Mutating a nanobody against a Sutterella KTSC domain protein

A phenylalanine near the end of the target, a KTSC domain-containing protein from Sutterella, sits on a short helix surrounded by the starting nanobody's side chains. Every structure, gain and loss described here is a computational estimate, not a measurement.

Target sequence: MKRIPIHRGGITSAGYDRTRRWLDVEFDTKRVLRAENVGSEIADRFLHSSAPHEYWKEEIEDVYTVREISAKESDEEKPAAKKSIDDLKRLFGDL

Starting nanobody: QVQLQESGGGLVQAGGSLRLSCAKSGRGYITELDGWFRQAPGKEREFVAAIEVYDGTANYADSVKGRFTILRDKGMNTAYLQMNSLEPEDTAVYYCAARMLDLRSGNNKPFWGQGTQVTVSS

A model of the two together, with the target as the first chain:
């Protein structure tokens, strides 16, 4: 995925992969975090936010699965993981 | 406030077809995931189908694969469940559910309909 410059709030760049629903955020520390299963509307609001770090912390980091990715991973295309029926039931609150 | 309402339920003979609809009311929300569940008398509610709005990926319970199809009309933000080759064992109350984004806050949460009865007679 291609990241665009942000240079605001300790964030250097960010990108969104619509097919995989990945939002990748590069911080000024050079760490890249990937939020998984992010909808395009959330990604657009993050990318256009005047306070993207606050938006990340309040609306993304604790809501979605987030992991740190390596520089190698951030350059590679990966197929989106298919959700299990148990994953889907949890998303609807049907434990 | 969001409300989900199922329609299209009713009585049908075995081998017949029905199409359920899930209408959504409420402004300021975007659907990310639509789903259908069902509950037969004396049984736990079970997953039937779900569709991811963004890429159209659909998932089905094994018991309905090949017979049921989940569909969306994006223009009307309406989900459908096309049910073909119905069997008496498909008799249940069918619920639609949706995971929706609140555009104001950016929060996601699930919503559920009230249910519609489907009865398949032999």
């Amino acid at each position: 995925m291609k990241r665009i410059p942000i240079h605001r709030g300790g964030i250097t760049s960010a990108g969104y992969d619509r097919t995989r629903r990945w939002l990748d955020v590069e911080f000024d520390t050079k760490r890249v975090l990937r939020a998984e299963n992010v909808g395009s509307e959330i990604a657009d609001r993050f990318l256009h936010s005047s306070a993207p770090h606050e938006y990340w912390k309040e609306e993304i980091e604790d809501v979605y699965t987030v992991r740190e990715i390596s520089a190698k991973e951030s350059d590679e295309e990966k197929p989106a993981a298919k959700k299990s029926i148990d994953d889907l039931k949890r998303l609807f609150g049907d434990l | 406030q969001v409300q989900l309402q199922e329609s299209g339920g009713g009585l049908v003979q075995a081998g017949g077809s029905l199409r359920l609809s899930c209408a959504k009311s409420g402004r300021g929300y975007i659907t990310e995931l639509d789903g259908w569940f069902r509950q037969a008398p004396g049984k736990e509610r079970e997953f039937v189908a779900a569709i991811e709005v963004y890429d159209g990926t659909a998932n089905y319970a094994d018991s309905v694969k090949g017979r049921f199809t989940i569909l969306r009309d994006k223009g009307m933000n309406t989900a459908y469940l096309q049910m073909n080759s119905l069997e008496p064992e498909d008799t249940a109350v069918y619920y639609c559910a949706a995971r929706m984004l609140d555009l104001r806050s950016g929060n996601n949460k699930p919503f559920w309909g009230q249910g519609t009865q489907v009865t398949v007679s032999s």

Residues are numbered sequentially along each chain, without an antibody scheme. Each step mutates the working design, the best binder so far.

G28, in the binder's CDR1, has no lasting contact with the target. Suppose someone swaps in G28Y: is that an upgrade? Yes, a large predicted upgrade, and it is kept. Y28 lies against target S40, E41 and D44, and its backbone hydrogen-bonds to D44. The pose shifts, bringing binder Y29 to target H48 and binder I30 to target I4 and L47. The ring probably anchors CDR1 along this helix.

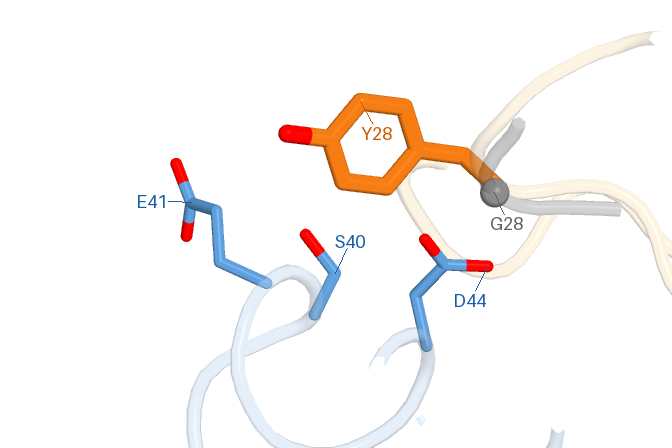
G28Y, with the old residue gray, the new one orange, and target S40, E41 and D44 blue. Each close-up shows one of several predicted models, with close polar atoms joined by dashes; the text counts only contacts that most of the models share.

Binder Y29 bonds through its backbone to target H48, L33 meets target L88, L91 and F92, and CDR2's Y54 covers target K2, R3 and I4. How does Y29A/L33I/Y54G alter the interaction? It is predicted to diminish greatly, with no reliable pose. Losing two rings may remove too much support, but no single mutation can be blamed.

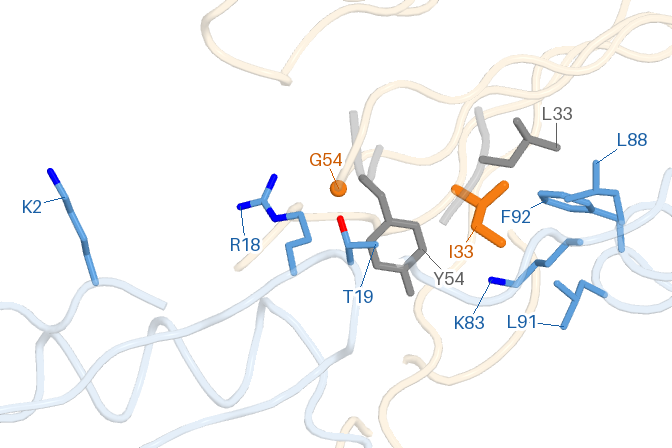
L33I and Y54G, with target residues including K2, L88 and F92.

CDR1's R27 only grazes target D44. Would R27N strengthen the grip? No, the modelled grip is much weaker. N27 holds nothing, and neighboring Y28 loses target S40, E41 and D44. Arginine may help position the loop beside this acidic patch.

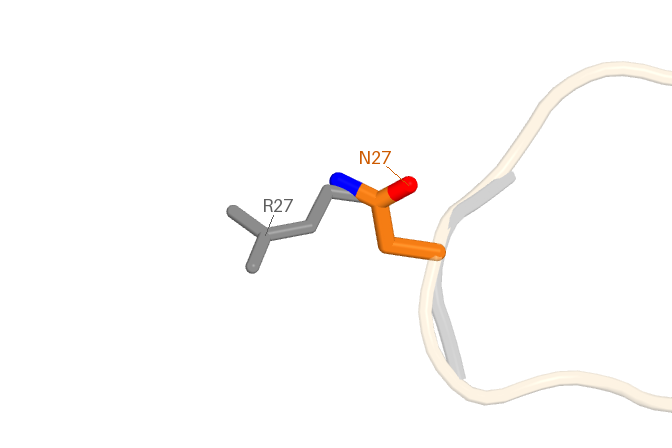
Close-up of R27N in the binder.

Binder Y28 rests on target S40, E41 and D44. How would affinity compare in a version differing only by Y28D? Predicted affinity is far lower. D28 finds no stable partner, the pose moves, and binder Y29 and I30 lose their recent contacts. Aspartate lacks the ring's surface and is probably repelled by the target's acids.

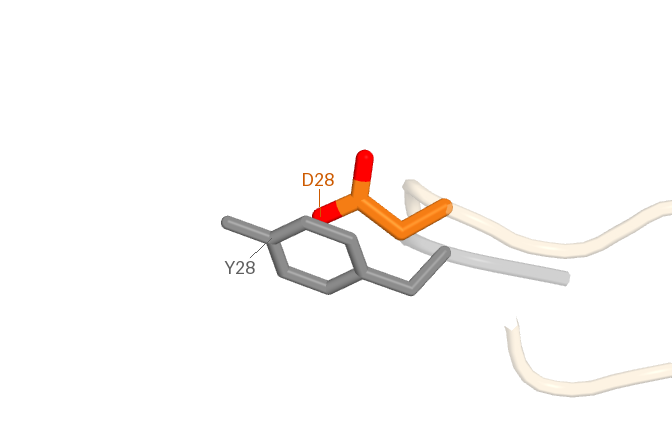
Close-up of Y28D in the binder.

Binder Y54 lies across target K2, R3 and I4. Would Y54I be an upgrade? No, it is a large computed downgrade. I54 keeps K2 and I4, and binder E52 gains a salt bridge to K2, but Y28 comes off the target helix. Branching near the backbone may fit poorly here.

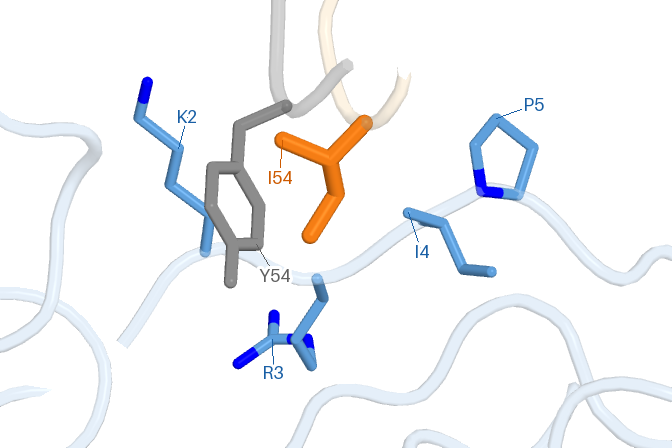
Y54I beside target K2, R3, I4 and P5.

In CDR3, R99 touches target L91 and bonds to its backbone, L103 meets target Y16, D44 and L47, and G106 brushes target R18. What does R99D/L103K/G106Y do to the interaction? It diminishes sharply in the prediction, leaving no dependable pose. New charges at packing positions or added bulk could each be responsible.

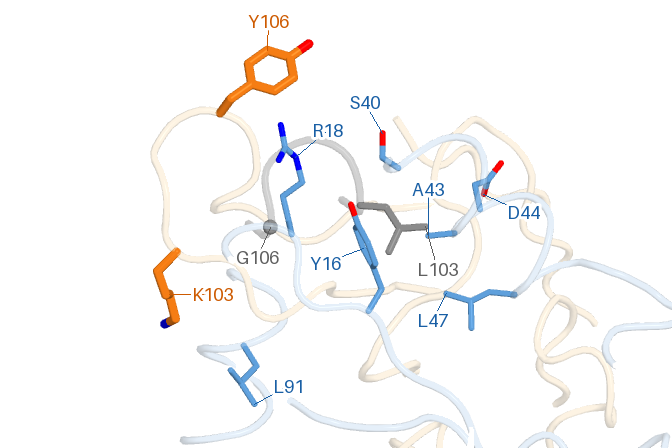
L103K and G106Y, with target residues including Y16, R18, D44 and L47.

CDR3's L101 has no consistent partner. Would L101Y tighten the grip? Yes, predicted binding strengthens, and the mutation joins the working design. Y101 touches target Y16 and hydrogen-bonds to the backbone of R18, while binder R27 pairs with target D44. Tyrosine's reach and polarity seem to outweigh some packing lost at binder Y54 and L103.

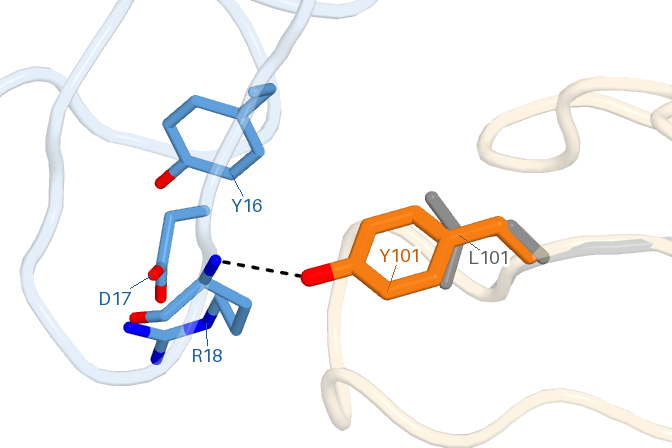
L101Y beside target Y16, D17 and R18.

Binder Y54 now touches target K2, R99 still holds target L91, and R104 bonds through its backbone to target R18. Imagine Y54A/R99Y/R104E: how does affinity compare? It is predicted to be higher, and all three are kept. A54 fits against target P5 and I6, Y99 covers target L91 and F92, and E104 forms a salt bridge with target R18. Binder Y101 also reaches the backbone of target K2. Matched charge and aromatic packing plausibly help, though their shares cannot be separated.

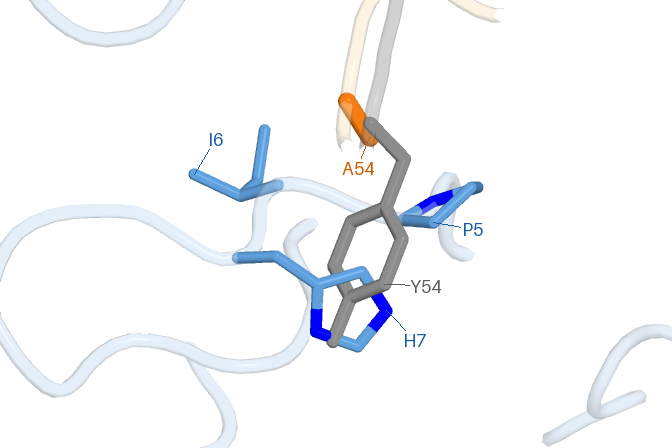
Y54A beside target P5, I6 and H7.

Binder Y101 now hydrogen-bonds to the backbones of target K2 and Y16 and rests on I4 and G15. Is Y101I an upgrade? No, it is a steep predicted downgrade, without a trustworthy pose. Isoleucine has neither ring nor hydroxyl, suggesting that hydrophobicity alone is insufficient.

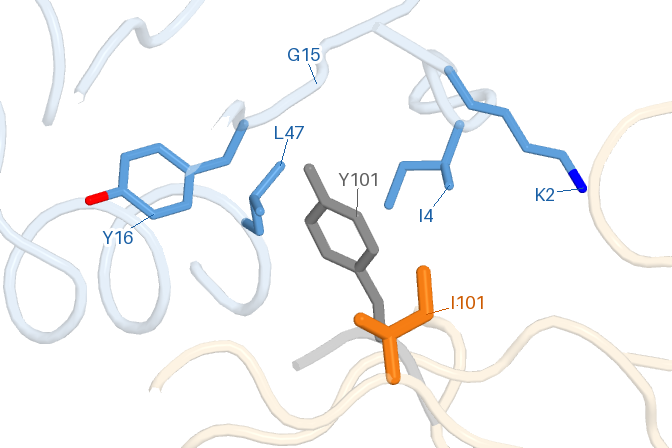
Y101I with target K2, I4, G15, Y16 and L47.

Binder Y29 holds target H48 through its own backbone. How does Y29W alter the interaction? The modelled interaction is diminished. That bond survives, but binder Y101 loses target G15. The local contacts do not explain the decline.

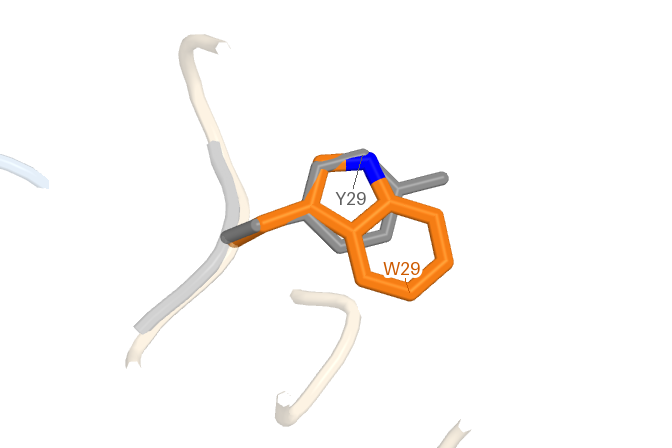
Close-up of Y29W in the binder.

Binder A54 sits against target P5 and I6. Would A54V strengthen the hold? No, the predicted hold is far weaker. V54 adds target H7, while binder M76 leaves target H48. As with isoleucine, a branched side chain may disturb how the binder sits, despite the added contact.

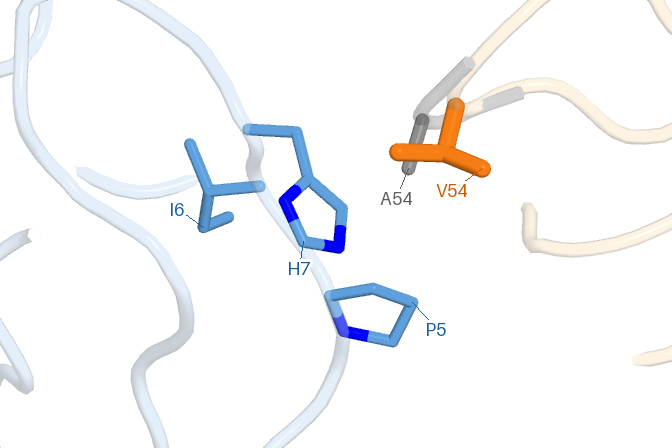
A54V beside target P5, I6 and H7.

Binder Y101 links the backbones of target K2 and Y16. How would affinity compare with Y101G? It is computed to be far lower, and no convincing pose emerges. Removing the side chain presumably empties its niche and loosens CDR3.

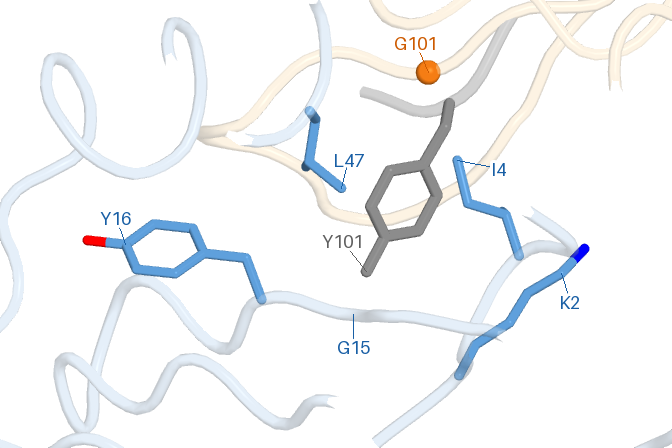
Y101G with target K2, I4, G15, Y16 and L47.

Binder L33 meets target L88, L91 and F92, A98 skims F92, and Y101 bridges target K2 and Y16. Is L33T/A98P/Y101H an upgrade? No, a large downgrade is predicted. T33 retains only L88, P98 has no stable contact, and H101 touches target K2 and I4 without the hydrogen bonds. Binder R45 also loses its salt bridge to target D94. Losses on both patches probably contribute.

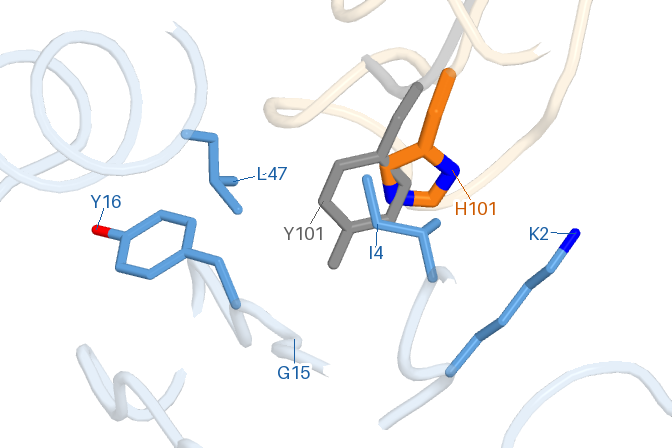
Y101H with target K2, I4, G15, Y16 and L47.

Binder Y28 leans on target S40 and D44, with a backbone bond to D44. How does Y28P change the interaction? The computed interaction is greatly diminished. P28 merely brushes target H48, and the shifted pose costs contacts at binder I30, E32 and A54. Proline removes both the aromatic ring and the backbone NH, probably undoing the anchor.

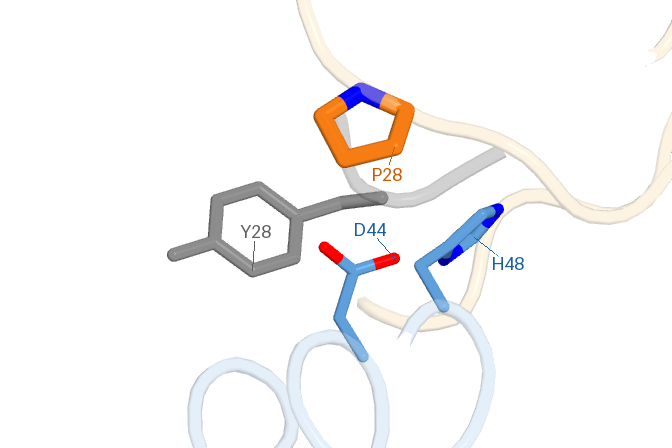
Y28P beside target D44 and H48.

CDR3's N108 hydrogen-bonds to target K2. Would N108H strengthen the grip? No, the predicted grip weakens. H108 only grazes target K2 and I4, and binder M76 loses target H48. The bulkier ring seems badly placed to keep the bond.

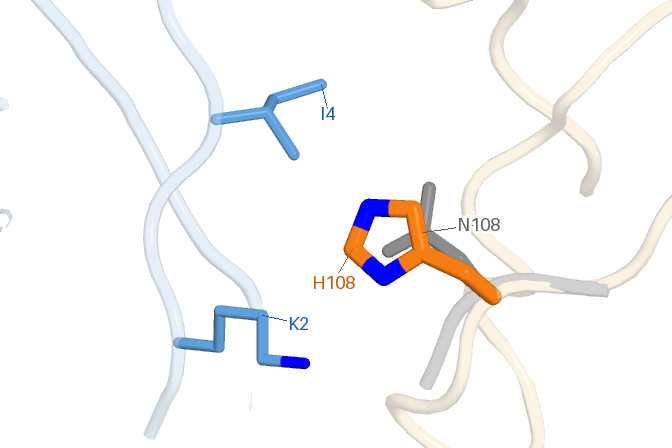
N108H beside target K2 and I4.

Binder Y28 holds target S40 and D44, Y99 covers target L91 and F92, and G106 skims target K2 and Y16. How would a Y28G/Y99G/G106S version compare? Its expected affinity is far lower, and its placement is uncertain. Reversing the first step probably hurts, though the other mutations may too.

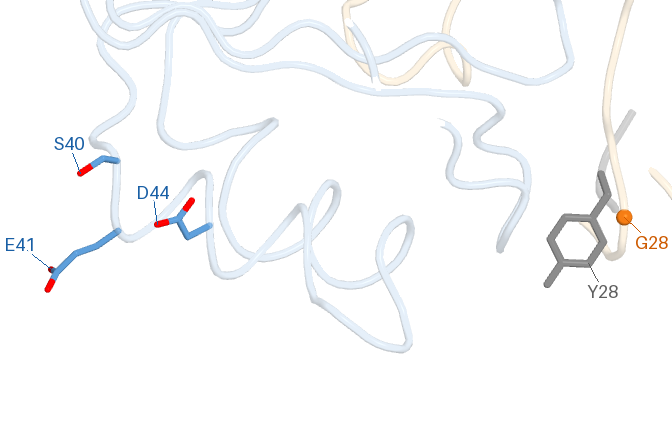
Y28G beside target S40, E41 and D44.

CDR2's E52 forms a salt bridge with target K83, Y101 bonds to target K2 and Y16, and L103 touches target Y16, A43 and D44. Is E52D/Y101K/L103I an upgrade? No, it is a severe predicted downgrade with no credible pose. Losing Y101 is a likely cause, given the earlier single mutations, but it is not isolated here.

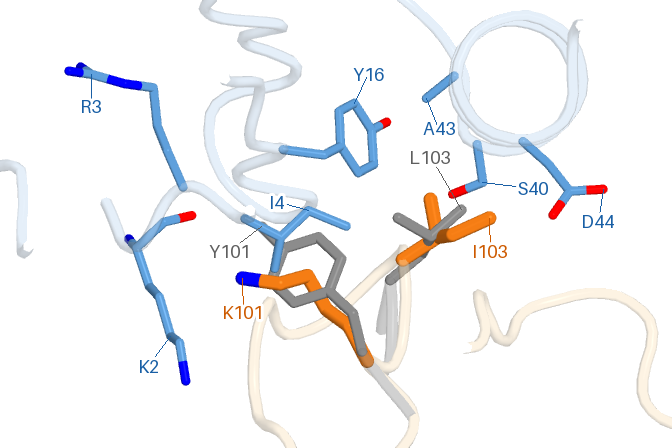
Y101K and L103I, with target residues including K2, Y16, A43 and D44.

Binder L33 contacts target L88, L91 and F92, A54 meets target P5 and I6, and N108 bonds to target K2. How does L33I/A54G/N108S alter the interaction? The predicted interaction is enhanced, and all three carry forward. I33 touches target K83, L88 and F92, G54 makes only light contact, and S108 keeps the bond to K2. Binder E32 gains a salt bridge to K2. Smaller residues may let the loops settle, but none earns separate credit. I33 and G54 also appear in the unfavorable second step, so context seems to matter.

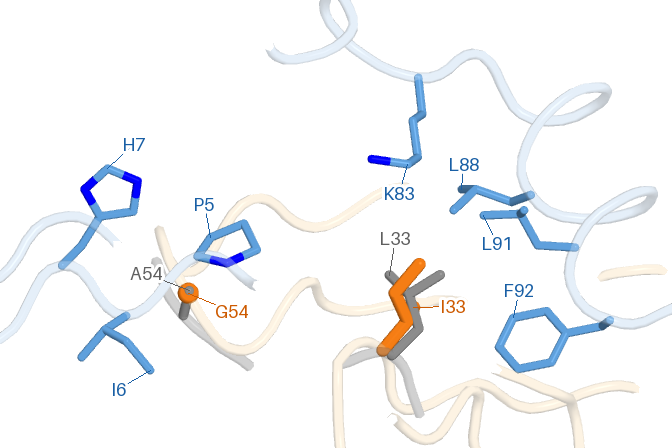
L33I and A54G, with target P5, I6, H7, K83, L88, L91 and F92.

Binder G54 lightly brushes target P5, I6 and H7. Would G54Q strengthen the grip? No, the modelled grip weakens. Q54 touches P5 and hydrogen-bonds to H7, but binder L103 loses target A43. Accommodating the longer side chain may cost more than the bond returns.

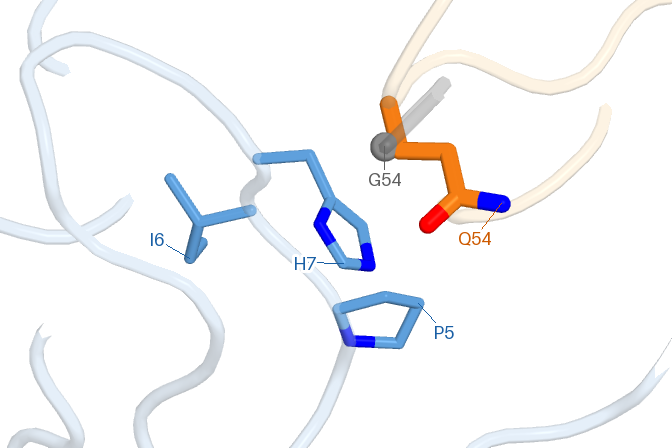
G54Q beside target P5, I6 and H7.

The best design carries G28Y/L33I/Y54G/R99Y/L101Y/R104E/N108S. It is predicted to bind far better than the starting nanobody, with a confidently modelled interface.

Final sequence: QVQLQESGGGLVQAGGSLRLSCAKSGRYYITEIDGWFRQAPGKEREFVAAIEVGDGTANYADSVKGRFTILRDKGMNTAYLQMNSLEPEDTAVYYCAAYMYDLESGNSKPFWGQGTQVTVSS

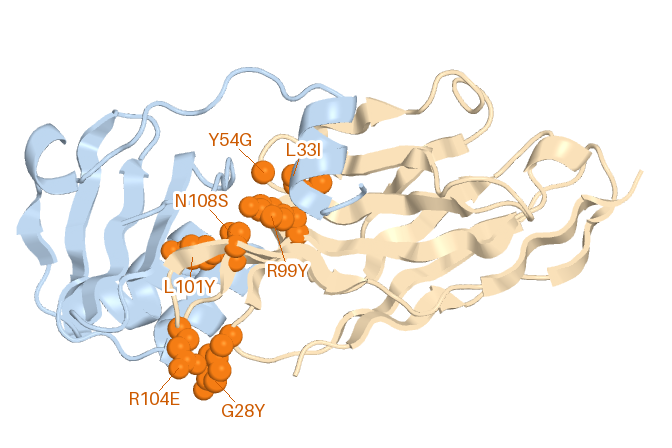
The final complex, with the target pale blue, the binder pale orange and side chains changed from the start as orange spheres.

The predictions favor a hydrophobic cradle for target L88, L91 and F92, built from binder I33, F37, F47, Y99, P110 and W112. Salt bridges flank it, from binder R45 to target D94 and from binder E52 to target K83. Two binder tyrosines have the clearest individual support: Y28, against the helix bearing target D44, and Y101, bonded to the backbones of target K2 and Y16.

Around these, the predictions favor arginine at binder position 27, a small hydrogen-bonding residue at 108 and, on evidence from combined mutations, glutamate at 104 and glycine or alanine at 54. They disfavor glycine, aspartate or proline at 28, tryptophan at 29, valine, isoleucine or glutamine at 54, and every tested replacement of Y101.